The target is the bacterial transcriptional regulator CodY: MVLGEYAATVIGMEILREKHSEVEKEARDKAAITMAINSLSYSEKEAIEHIFEELGGTEGLLIASKVADRVGITRSVIVNALRKLESAGVIESRSLGMKGTFIKVKKEKFLDELEKSK

The starting binder is an antibody Fv: VH: QVQLVQSGAEVRKPGASVTVSCKTSGYSTKFYGVVWVRQAPGQGLEWMGVIAGGREQTYFAQKFKGRVTLTRDTSTSTVFMELSSLRSDDTAIYYCARGVGFSNPDSPGGKFDFWGQGTLVTVSS VL: DIVMTQSPLSLPVTPGEAASISCRSSQSLELVIGFNLLDWYLQKPGQSPQLLIYLASKRFTGVPHRFSGSGSGTEFTLKISRVEAEDVGVYYCMQRLSPPTFGQGTKVEIK

Computed backbone of the complex, before any changes:
């Protein structure tokens, strides 16, 4: 084996390894998202859609009482739904005290998959 | 793959109206706002307003209230910005952008992560 | 409206130099301790603006690590540790505690 052929082979294998890793991550993320969405009750799924409409995207500040008041759902449904998503690694959250909760989506395709599940 | 593609350049006379379109693709538009920012020749950026995703609520900078209308056609994933009663100082490049976060009527800001290519609107007599 | 003031307005640099851009707001942008509603954008020549930094210090996806943001309250800084030719353009800070407003812009160019 000449050195040039060996170097090209090594580069080619590294490119394929990177592509394989990306595909595996996408599959794990979609599976986690699907499991999390399927674990939600009907009311929890409805609450999650309103929550992310209120956030205005993949991250933002949530004031749970505003969502609850606007759509007529209890705060406990909101809290349960968020807990299930956080437990599944789909979102993370940070309390800002009286200013609400900062929420960030960890799995990029979550909002896309949520829309499809309707 | 997130894309915002705007309609082409426009020329208008003072007193007329103009409509600029912004076609969005590559993401779930229900959960994101579309913001409008303009830039007069040689000048900085000026936020005009936003239309929220699924609720289609609109918020405008005070300067543009009454002159700007934002609407959405969900079947084509297109947002329309209409600016009426045009003046020569409305000559600018008009950008649409995807807004992320803080959908609050009193503070309707977010970060603007993906932008359209811009649309030049020229207002001259 | 919250007024955003940038300095300098023009910043010629030699490639490989560090650059520092200052942004001052007419009122505090700190919602709670450590949570500042200030973003930075770059507009390269002939292009649309692009997001660099959000919430004062967080780099947007794909932004090189040579870009960093810092500051709180009314004083904010964008630093470029080693300027490259592709970094030329106009840098804007923007507040989003209220309806968004931008600074005047800082033009960074190679001298």
């Amino acid at each position: 084996m000449v050195l040039g052929e060996y170097a090209a082979t090594v580069i080619g294998m590294e490119i394929l390894r990177e592509k394989h890793s990306e595909v595996e991550k996408e599959a794990r993320d979609k599976a986690a998202i699907t499991m999390a969405i399927n674990s939600l009750s009907y009311s929890e799924k409805e609450a999650i859609e309103h929550i992310f409409e209120e956030l205005g995207g993949t991250e933002g500040l949530l004031i749970a009482s505003k969502v609850a008041d606007r759509v007529g759902i209890t705060r406990s449904v909101i809290v349960n739904a968020l807990r299930k998503l956080e437990s599944a690694g789909v979102i993370e959250s940070r309390s800002l005290g009286m200013k609400g909760t900062f929420i960030k989506v960890k799995k990029e395709k979550f909002l896309d998959e949520l829309e499809k599940s309707k | 793959q997130v894309q915002l593609v705007q309609s082409g350049a426009e020329v208008r006379k003072p007193g007329a109206s103009v409509t600029v379109s912004c076609k969005t693709s590559g993401y779930s538009t229900k959960f994101y706002g579309v913001v409008w920012v303009r830039q007069a020749p040689g000048q900085g950026l000026e936020w005009m307003g936003v239309i929220a995703g699924g609720r289609e609520q609109t918020y405008f900078a005070q300067k543009f209230k009454g002159r700007v209308t934002l609407t959405r056609d969900t079947s084509t994933s297109t947002v329309f910005m209409e600016l009426s009663s045009l003046r020569s100082d409305d000559t600018a490049i008009y950008y649409c952008a995807r807004g992320v976060g803080f959908s609050n009527p009193d503070s309707p800001g977010g970060k603007f992560d993906f932008w359209g290519q811009g649309t030049l609107v020229t207002v001259s007599s | 409206d919250i007024v955003m003031t940038q300095s300098p307005l023009s910043l010629p640099v030699t490639p490989g130099e560090a650059a520092s851009i200052s942004c001052r707001s007419s009122q505090s942008l700190e919602l709670v301790i450590g949570f500042n509603l200030l973003d930075w954008y770059l507009q390269k020549p002939g292009q649309s603006p692009q997001l660099l930094i959000y919430l004062a210090s967080k780099r947007f996806t794909g932004v090189p690590h040579r870009f960093s943001g810092s500051g709180s309250g009314t004083e904010f800084t964008l630093k470029i540790s080693r300027v490259e030719a592709e970094d030329v353009g106009v840098y804007y800070c923007m507040q989003r505690l209220s309806p968004p407003t931008f600074g005047q812009g800082t033009k960074v160019e190679i001298k």

Heavy- and light-chain residues carry the prefixes H: and L:, target residues have none, and numbering is sequential along each chain.

The site centres on the target's G56–T58 loop. Beside it, helices present acidic E49, E53, E54, D112 and E115 and hydrophobic F52 and L111. The heavy chain covers this region, while the light chain meets L96, K99 and F102 on neighbouring strands. All structures and binding effects here come from computation, not measurement. Each trial modifies the parent sequence, the best design so far.

## Trial 1

Problem: Is the variant with H:V100→N and H:S103→Y worth pursuing for binding?

Solution: Yes, it is predicted to bind better. In CDR-H3, asparagine keeps valine's contact with G57 and adds hydrogen bonds to T58's backbone and side chain. Where serine only grazed the target, tyrosine lies against E59 and G60 and hydrogen-bonds to E59. Either could help, and both enter the parent sequence.

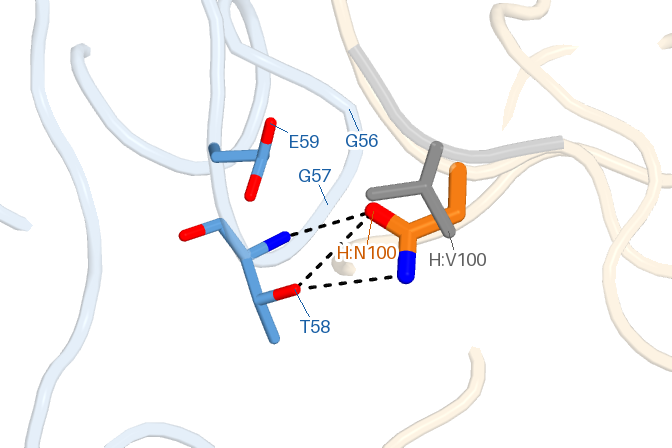
H:V100→N beside G56, G57, T58 and E59, with the old side chain gray, the new orange and target residues blue. These views use one predicted model apiece and draw its polar contacts as dashes; the description keeps to bonds found in a majority of the models.

## Trial 2

Problem: What do H:G54→A and H:F102→I do to affinity?

Solution: They leave predicted affinity about the same. Alanine gives CDR-H2 a contact with E53. Isoleucine meets G56 and keeps the backbone hydrogen bond to L55 but loses the one to L61. Gains and losses may cancel, and the parent sequence stands.

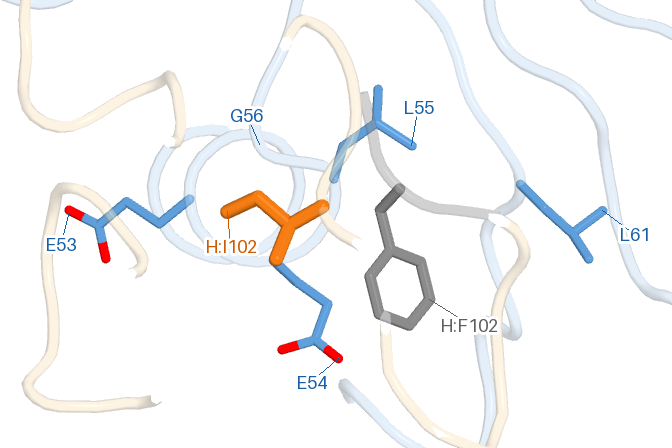
H:F102→I near L55, G56 and L61.

## Trial 3

Problem: Would adopting H:F31→D and H:Y103→K improve the binder?

Solution: No, a large setback is predicted, and the variant cannot be reliably placed on CodY. In the parent sequence, CDR-H1's H:F31 nestles among F52, L111 and L114, flanked by E53 and E115. Aspartate probably suits neither hydrophobic nor acidic neighbours, although losing the tyrosine ring against E59 and G60 may also matter. Both are discarded.

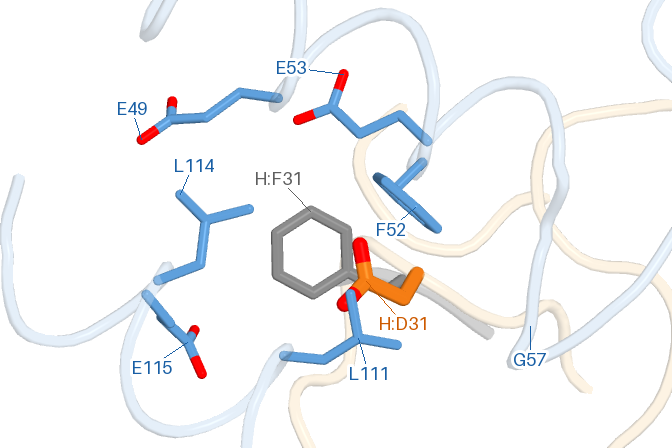
H:F31→D, laid onto the earlier pose, near F52, E53, L111 and L114.

## Trial 4

Problem: What is the expected binding outcome of H:Y27→F, H:Y32→W and L:L31→A?

Solution: Probably much diminished binding. Tryptophan retains tyrosine's contacts with G57, T58 and L111, while the other substitutions remove only glancing contacts with D112 and L61. Nearby H:S28 loses its D112 hydrogen bond and E115 packing, so CDR-H1 may shift, but the contacts hardly explain so large a drop. None is kept.

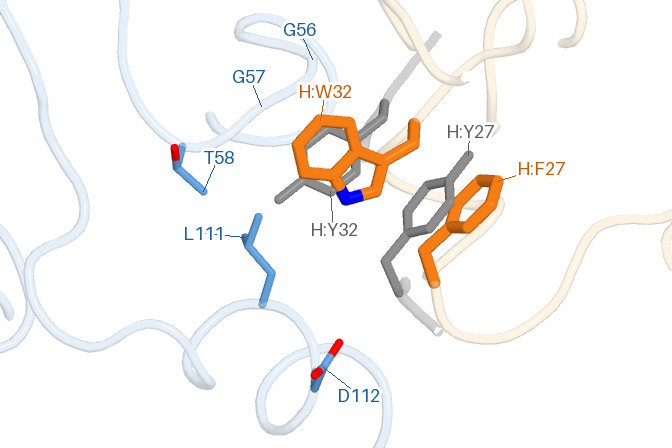
H:Y32→W and H:Y27→F near G57, T58, L111 and D112.

## Trial 5

Problem: Do H:G101→M and H:F102→Y make this binder stickier?

Solution: No, it is modelled as far less sticky. These positions lose their backbone hydrogen bonds to G56, L55 and L61, and H:N100 releases T58's backbone. Tyrosine's new bond to E54 apparently cannot compensate. Glycine, lacking a side chain, may be what lets the backbones approach. The parent sequence stays.

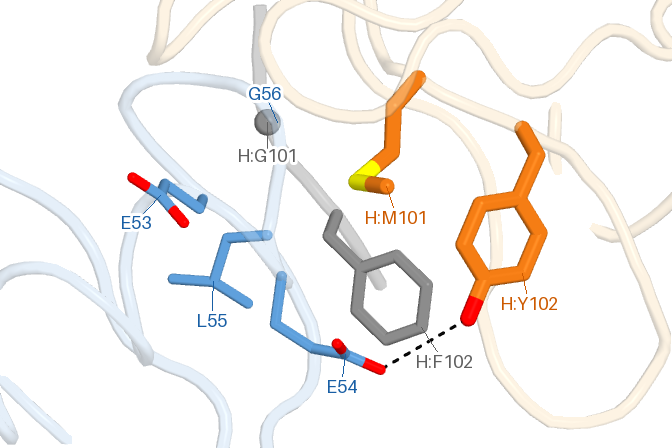
H:G101→M and H:F102→Y near E54, L55 and G56, with the old binder laid onto the new pose.

## Trial 6

Problem: Is the variant with H:Y32→F, H:G101→L and L:F35→S worth pursuing?

Solution: No, it is predicted to bind far worse. No trustworthy complex emerges, so only the old contacts offer clues. Leucine may crowd out the backbone bond to G56, serine removes a ring from L96 and F102, and H:Y32 loses its hydroxyl near G57 and T58. The cause is unresolved, and all are dropped.

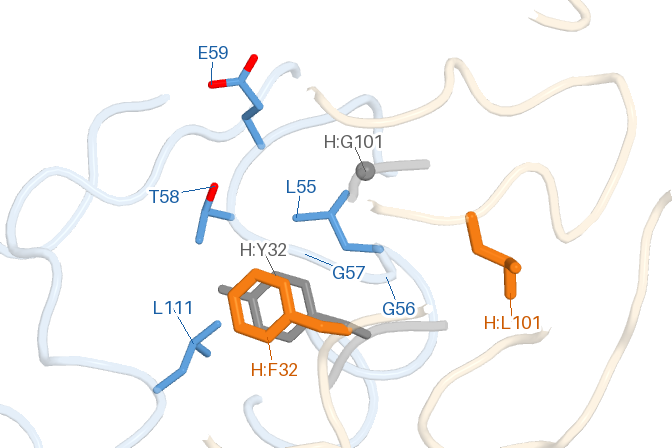
H:Y32→F and H:G101→L near G56, G57, T58 and L111.

## Trial 7

Problem: What do H:K30→R, H:R55→S and L:V32→I do to affinity?

Solution: Computed affinity hardly moves. H:R30 keeps lysine's salt bridges to E49 and E53 and adds E115, while H:S55 forfeits bridges to E53 and E54. In CDR-L1, isoleucine reaches L96 as well as K99. These effects plausibly offset each other, and none is carried forward.

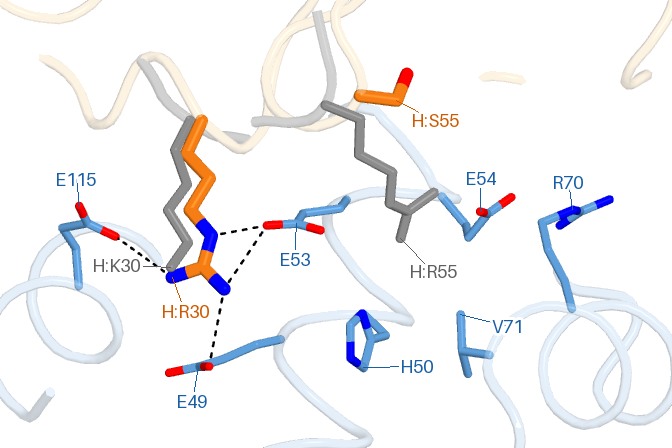
H:K30→R and H:R55→S near E49, E53, E54 and E115.

## Trial 8

Problem: Would switching to H:F31→M, H:R55→N and L:L31→Y improve the binder?

Solution: No, it is a predicted setback. Methionine holds F52 and L111 but misses the ring's contacts with E53, L114 and E115. Asparagine gives up the salt bridges to E53 and E54, and H:K30 loses its own. Closer light-chain packing on L61 seems insufficient repayment. The parent sequence remains.

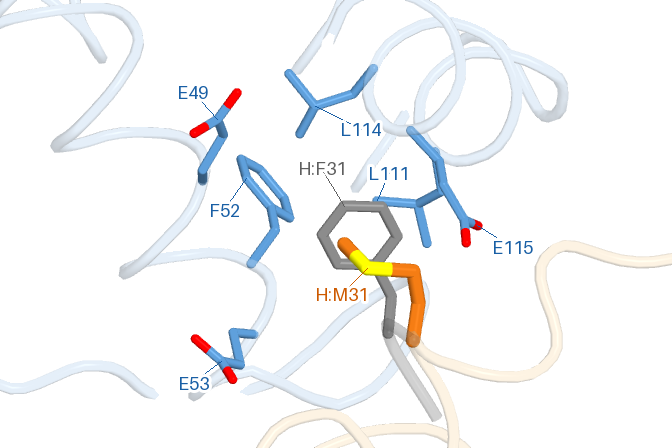
H:F31→M near F52, E53, L111 and L114.

## Trial 9

Problem: What binding outcome is expected from H:K30→R, H:G54→A and L:F35→H?

Solution: Probably improved binding. Arginine's broad charged group bridges E115 as well as E49 and E53, and alanine adds contact with E53. Histidine stays against F102, trading L96 packing for a hydrogen bond to R94. Both heavy-chain substitutions appeared in neutral trials, but with different partners, so the credit cannot be assigned. All three join the parent sequence.

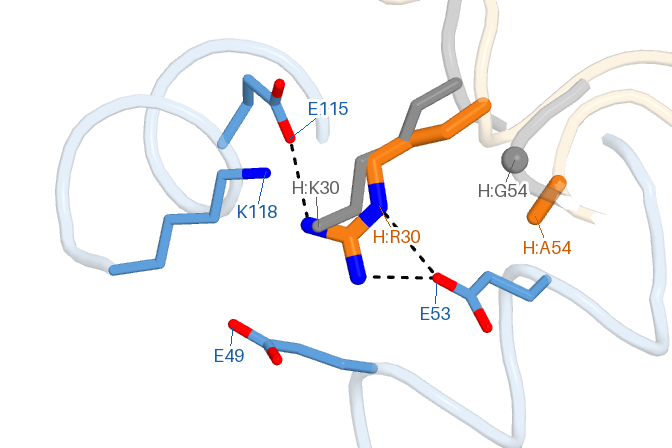
H:K30→R and H:G54→A near E49, E53, E115 and K118.

## Trial 10

Problem: Do H:R55→H and H:F102→T make the binder stickier?

Solution: No, it is predicted to be less sticky. Shorter, mostly neutral histidine replaces the E54 salt bridge with a hydrogen bond to E53. Threonine keeps the backbone bond to L55 and adds a bond to G56. Losing the charge, the aromatic ring or both may be responsible. Neither is retained.

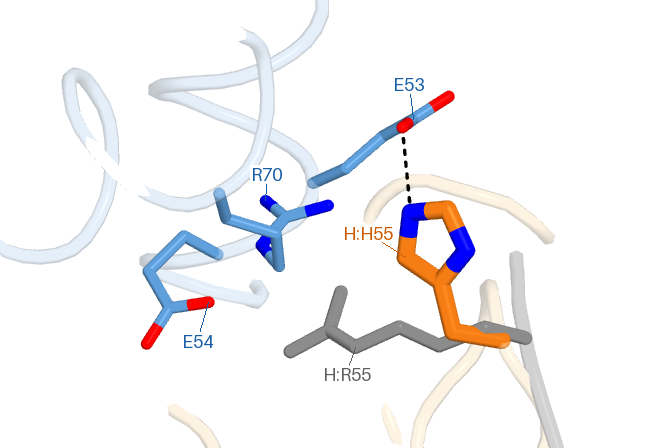
H:R55→H near E53, E54 and R70.

## Trial 11

Problem: Is the variant with H:N104→P, H:F112→L and L:H35→M worth pursuing?

Solution: Not for binding, which is predicted to be roughly unchanged. Proline rests on L61, where asparagine only brushed E54, and methionine exchanges the R94 hydrogen bond for L96 packing. Heavy position 112 still makes no lasting contact. Added packing may balance lost hydrogen bonds, and the parent sequence stands.

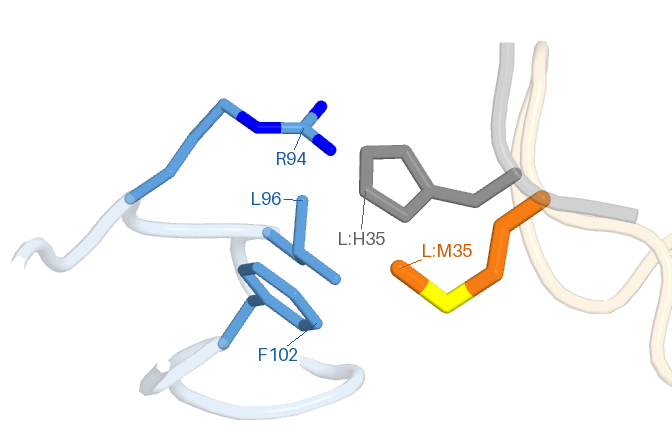
L:H35→M near R94, L96 and F102.

## Trial 12

Problem: What do H:Y32→G and H:A54→P do to affinity?

Solution: They sharply reduce predicted affinity. Glycine removes the ring spanning G57, T58 and L111, probably leaving a gap. Proline touches E53 as alanine did, though its rigidity could strain CDR-H2. Both are set aside.

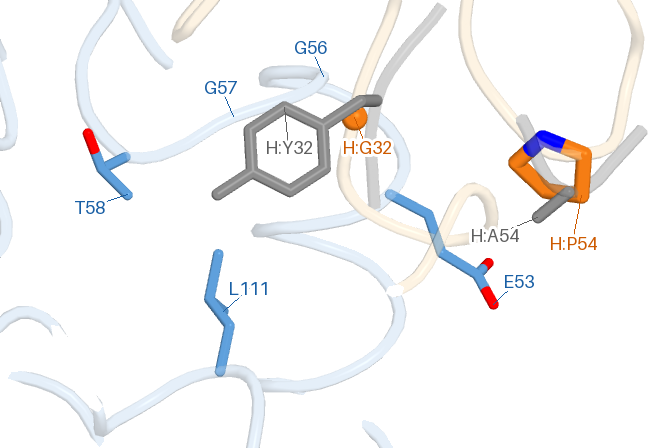
H:Y32→G and H:A54→P near E53, G57, T58 and L111.

## Trial 13

Problem: Would adopting H:S28→A and H:N104→Y improve the binder?

Solution: Yes, an improvement is predicted. Alanine lacks serine's hydroxyl but bonds to D112 through its backbone and still touches E115. Tyrosine turns a marginal E54 contact into packing and pairs its backbone with L61, perhaps seating CDR-H3 more firmly. Their effects are not separated, and both enter the parent sequence.

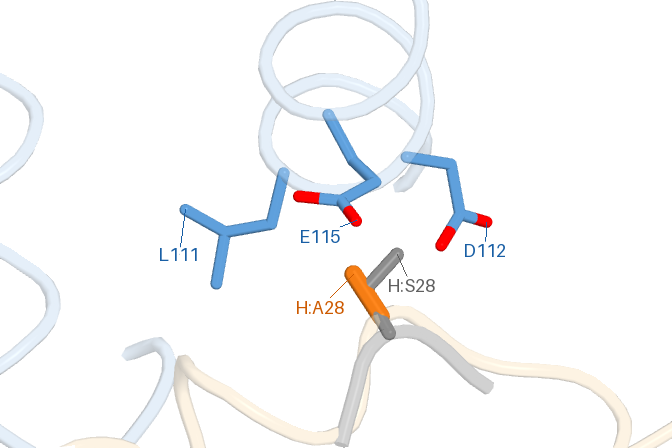
H:S28→A near L111, D112 and E115.

## Trial 14

Problem: What is the expected binding outcome of H:A28→S, H:G99→N and L:L31→W?

Solution: Probably diminished binding. Serine adds a hydrogen bond to D112, asparagine skims G56 as glycine did, and tryptophan reaches L96 besides L61 and K99. H:Y103 loses its L61 contact, but these changes offer no clear explanation. None is kept.

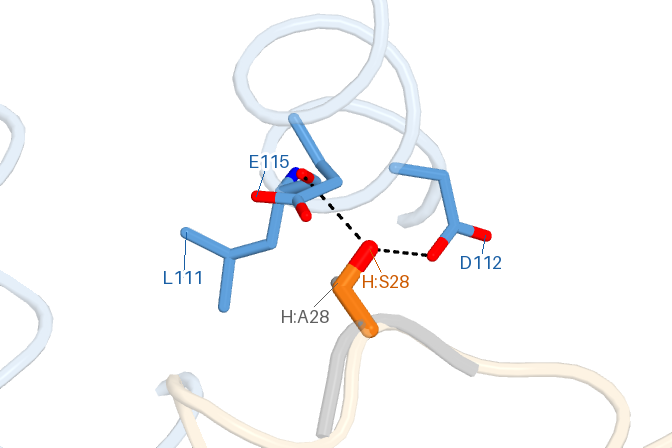
H:A28→S near L111, D112 and E115.

## Trial 15

Problem: Do H:A28→S, H:R30→Y and L:L31→S make the binder stickier?

Solution: No, it is computed to be less sticky. Tyrosine hydrogen-bonds to E53 and K118 but cannot form arginine's salt bridges, and adjacent H:F31 loses its backbone bond to G57. L:S31 abandons leucine's packing on L61 and K99. These losses probably outweigh H:S28's new bond to E115, and the parent sequence is unchanged.

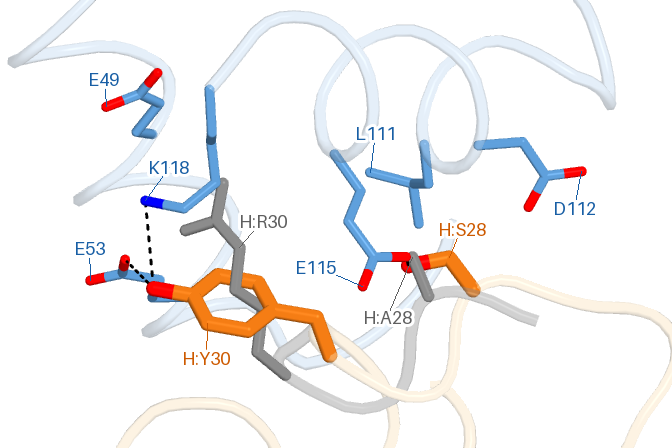
H:R30→Y and H:A28→S near E49, E53, D112, E115 and K118.

## What CodY wants from a binder

The best design comes from trial 13 and is predicted to bind far better than the start. It carries H:S28→A, H:K30→R, H:G54→A, H:V100→N, H:S103→Y, H:N104→Y and L:F35→H.

Its sequence is: VH: QVQLVQSGAEVRKPGASVTVSCKTSGYATRFYGVVWVRQAPGQGLEWMGVIAGAREQTYFAQKFKGRVTLTRDTSTSTVFMELSSLRSDDTAIYYCARGNGFYYPDSPGGKFDFWGQGTLVTVSS VL: DIVMTQSPLSLPVTPGEAASISCRSSQSLELVIGHNLLDWYLQKPGQSPQLLIYLASKRFTGVPHRFSGSGSGTEFTLKISRVEAEDVGVYYCMQRLSPPTFGQGTKVEIK

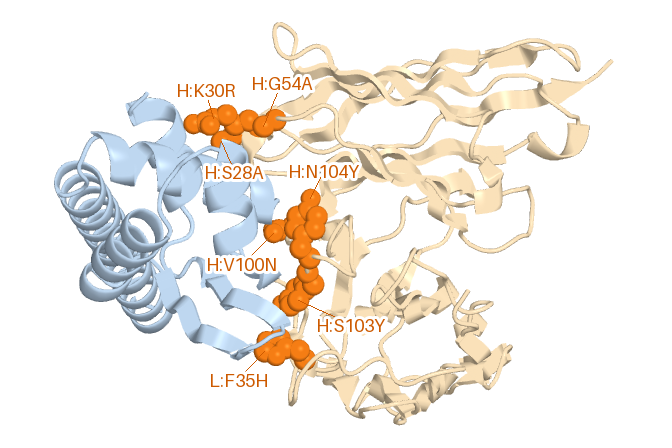
The final complex, with CodY pale blue, the binder pale orange and side chains that differ from the start as orange spheres.

Because substitutions always came in groups, preferences at single positions are inferences. On the helices, the predictions favor aromatic H:F31 against F52, L111 and L114, with H:Y32 spanning L111 and the central loop. They favor positive H:R30 and H:R55 facing the glutamates, and accommodate small alanines at heavy positions 28 and 54.

Along L55–L61, they favor a CDR-H3 that hydrogen-bonds to the target's backbone, with polar H:N100, compact H:G101 and aromatic packing from H:F102, H:Y103 and H:Y104. The light chain appears more tolerant, with hydrophobic L:L31 and L:V32 near K99 and a ring or methionine at light position 35 against F102.

The predictions disfavor variants that put an acid at H:F31, add bulk at H:G101, replace H:Y32 or remove the charge at H:R30. Extra contacts elsewhere do not rescue those tried here.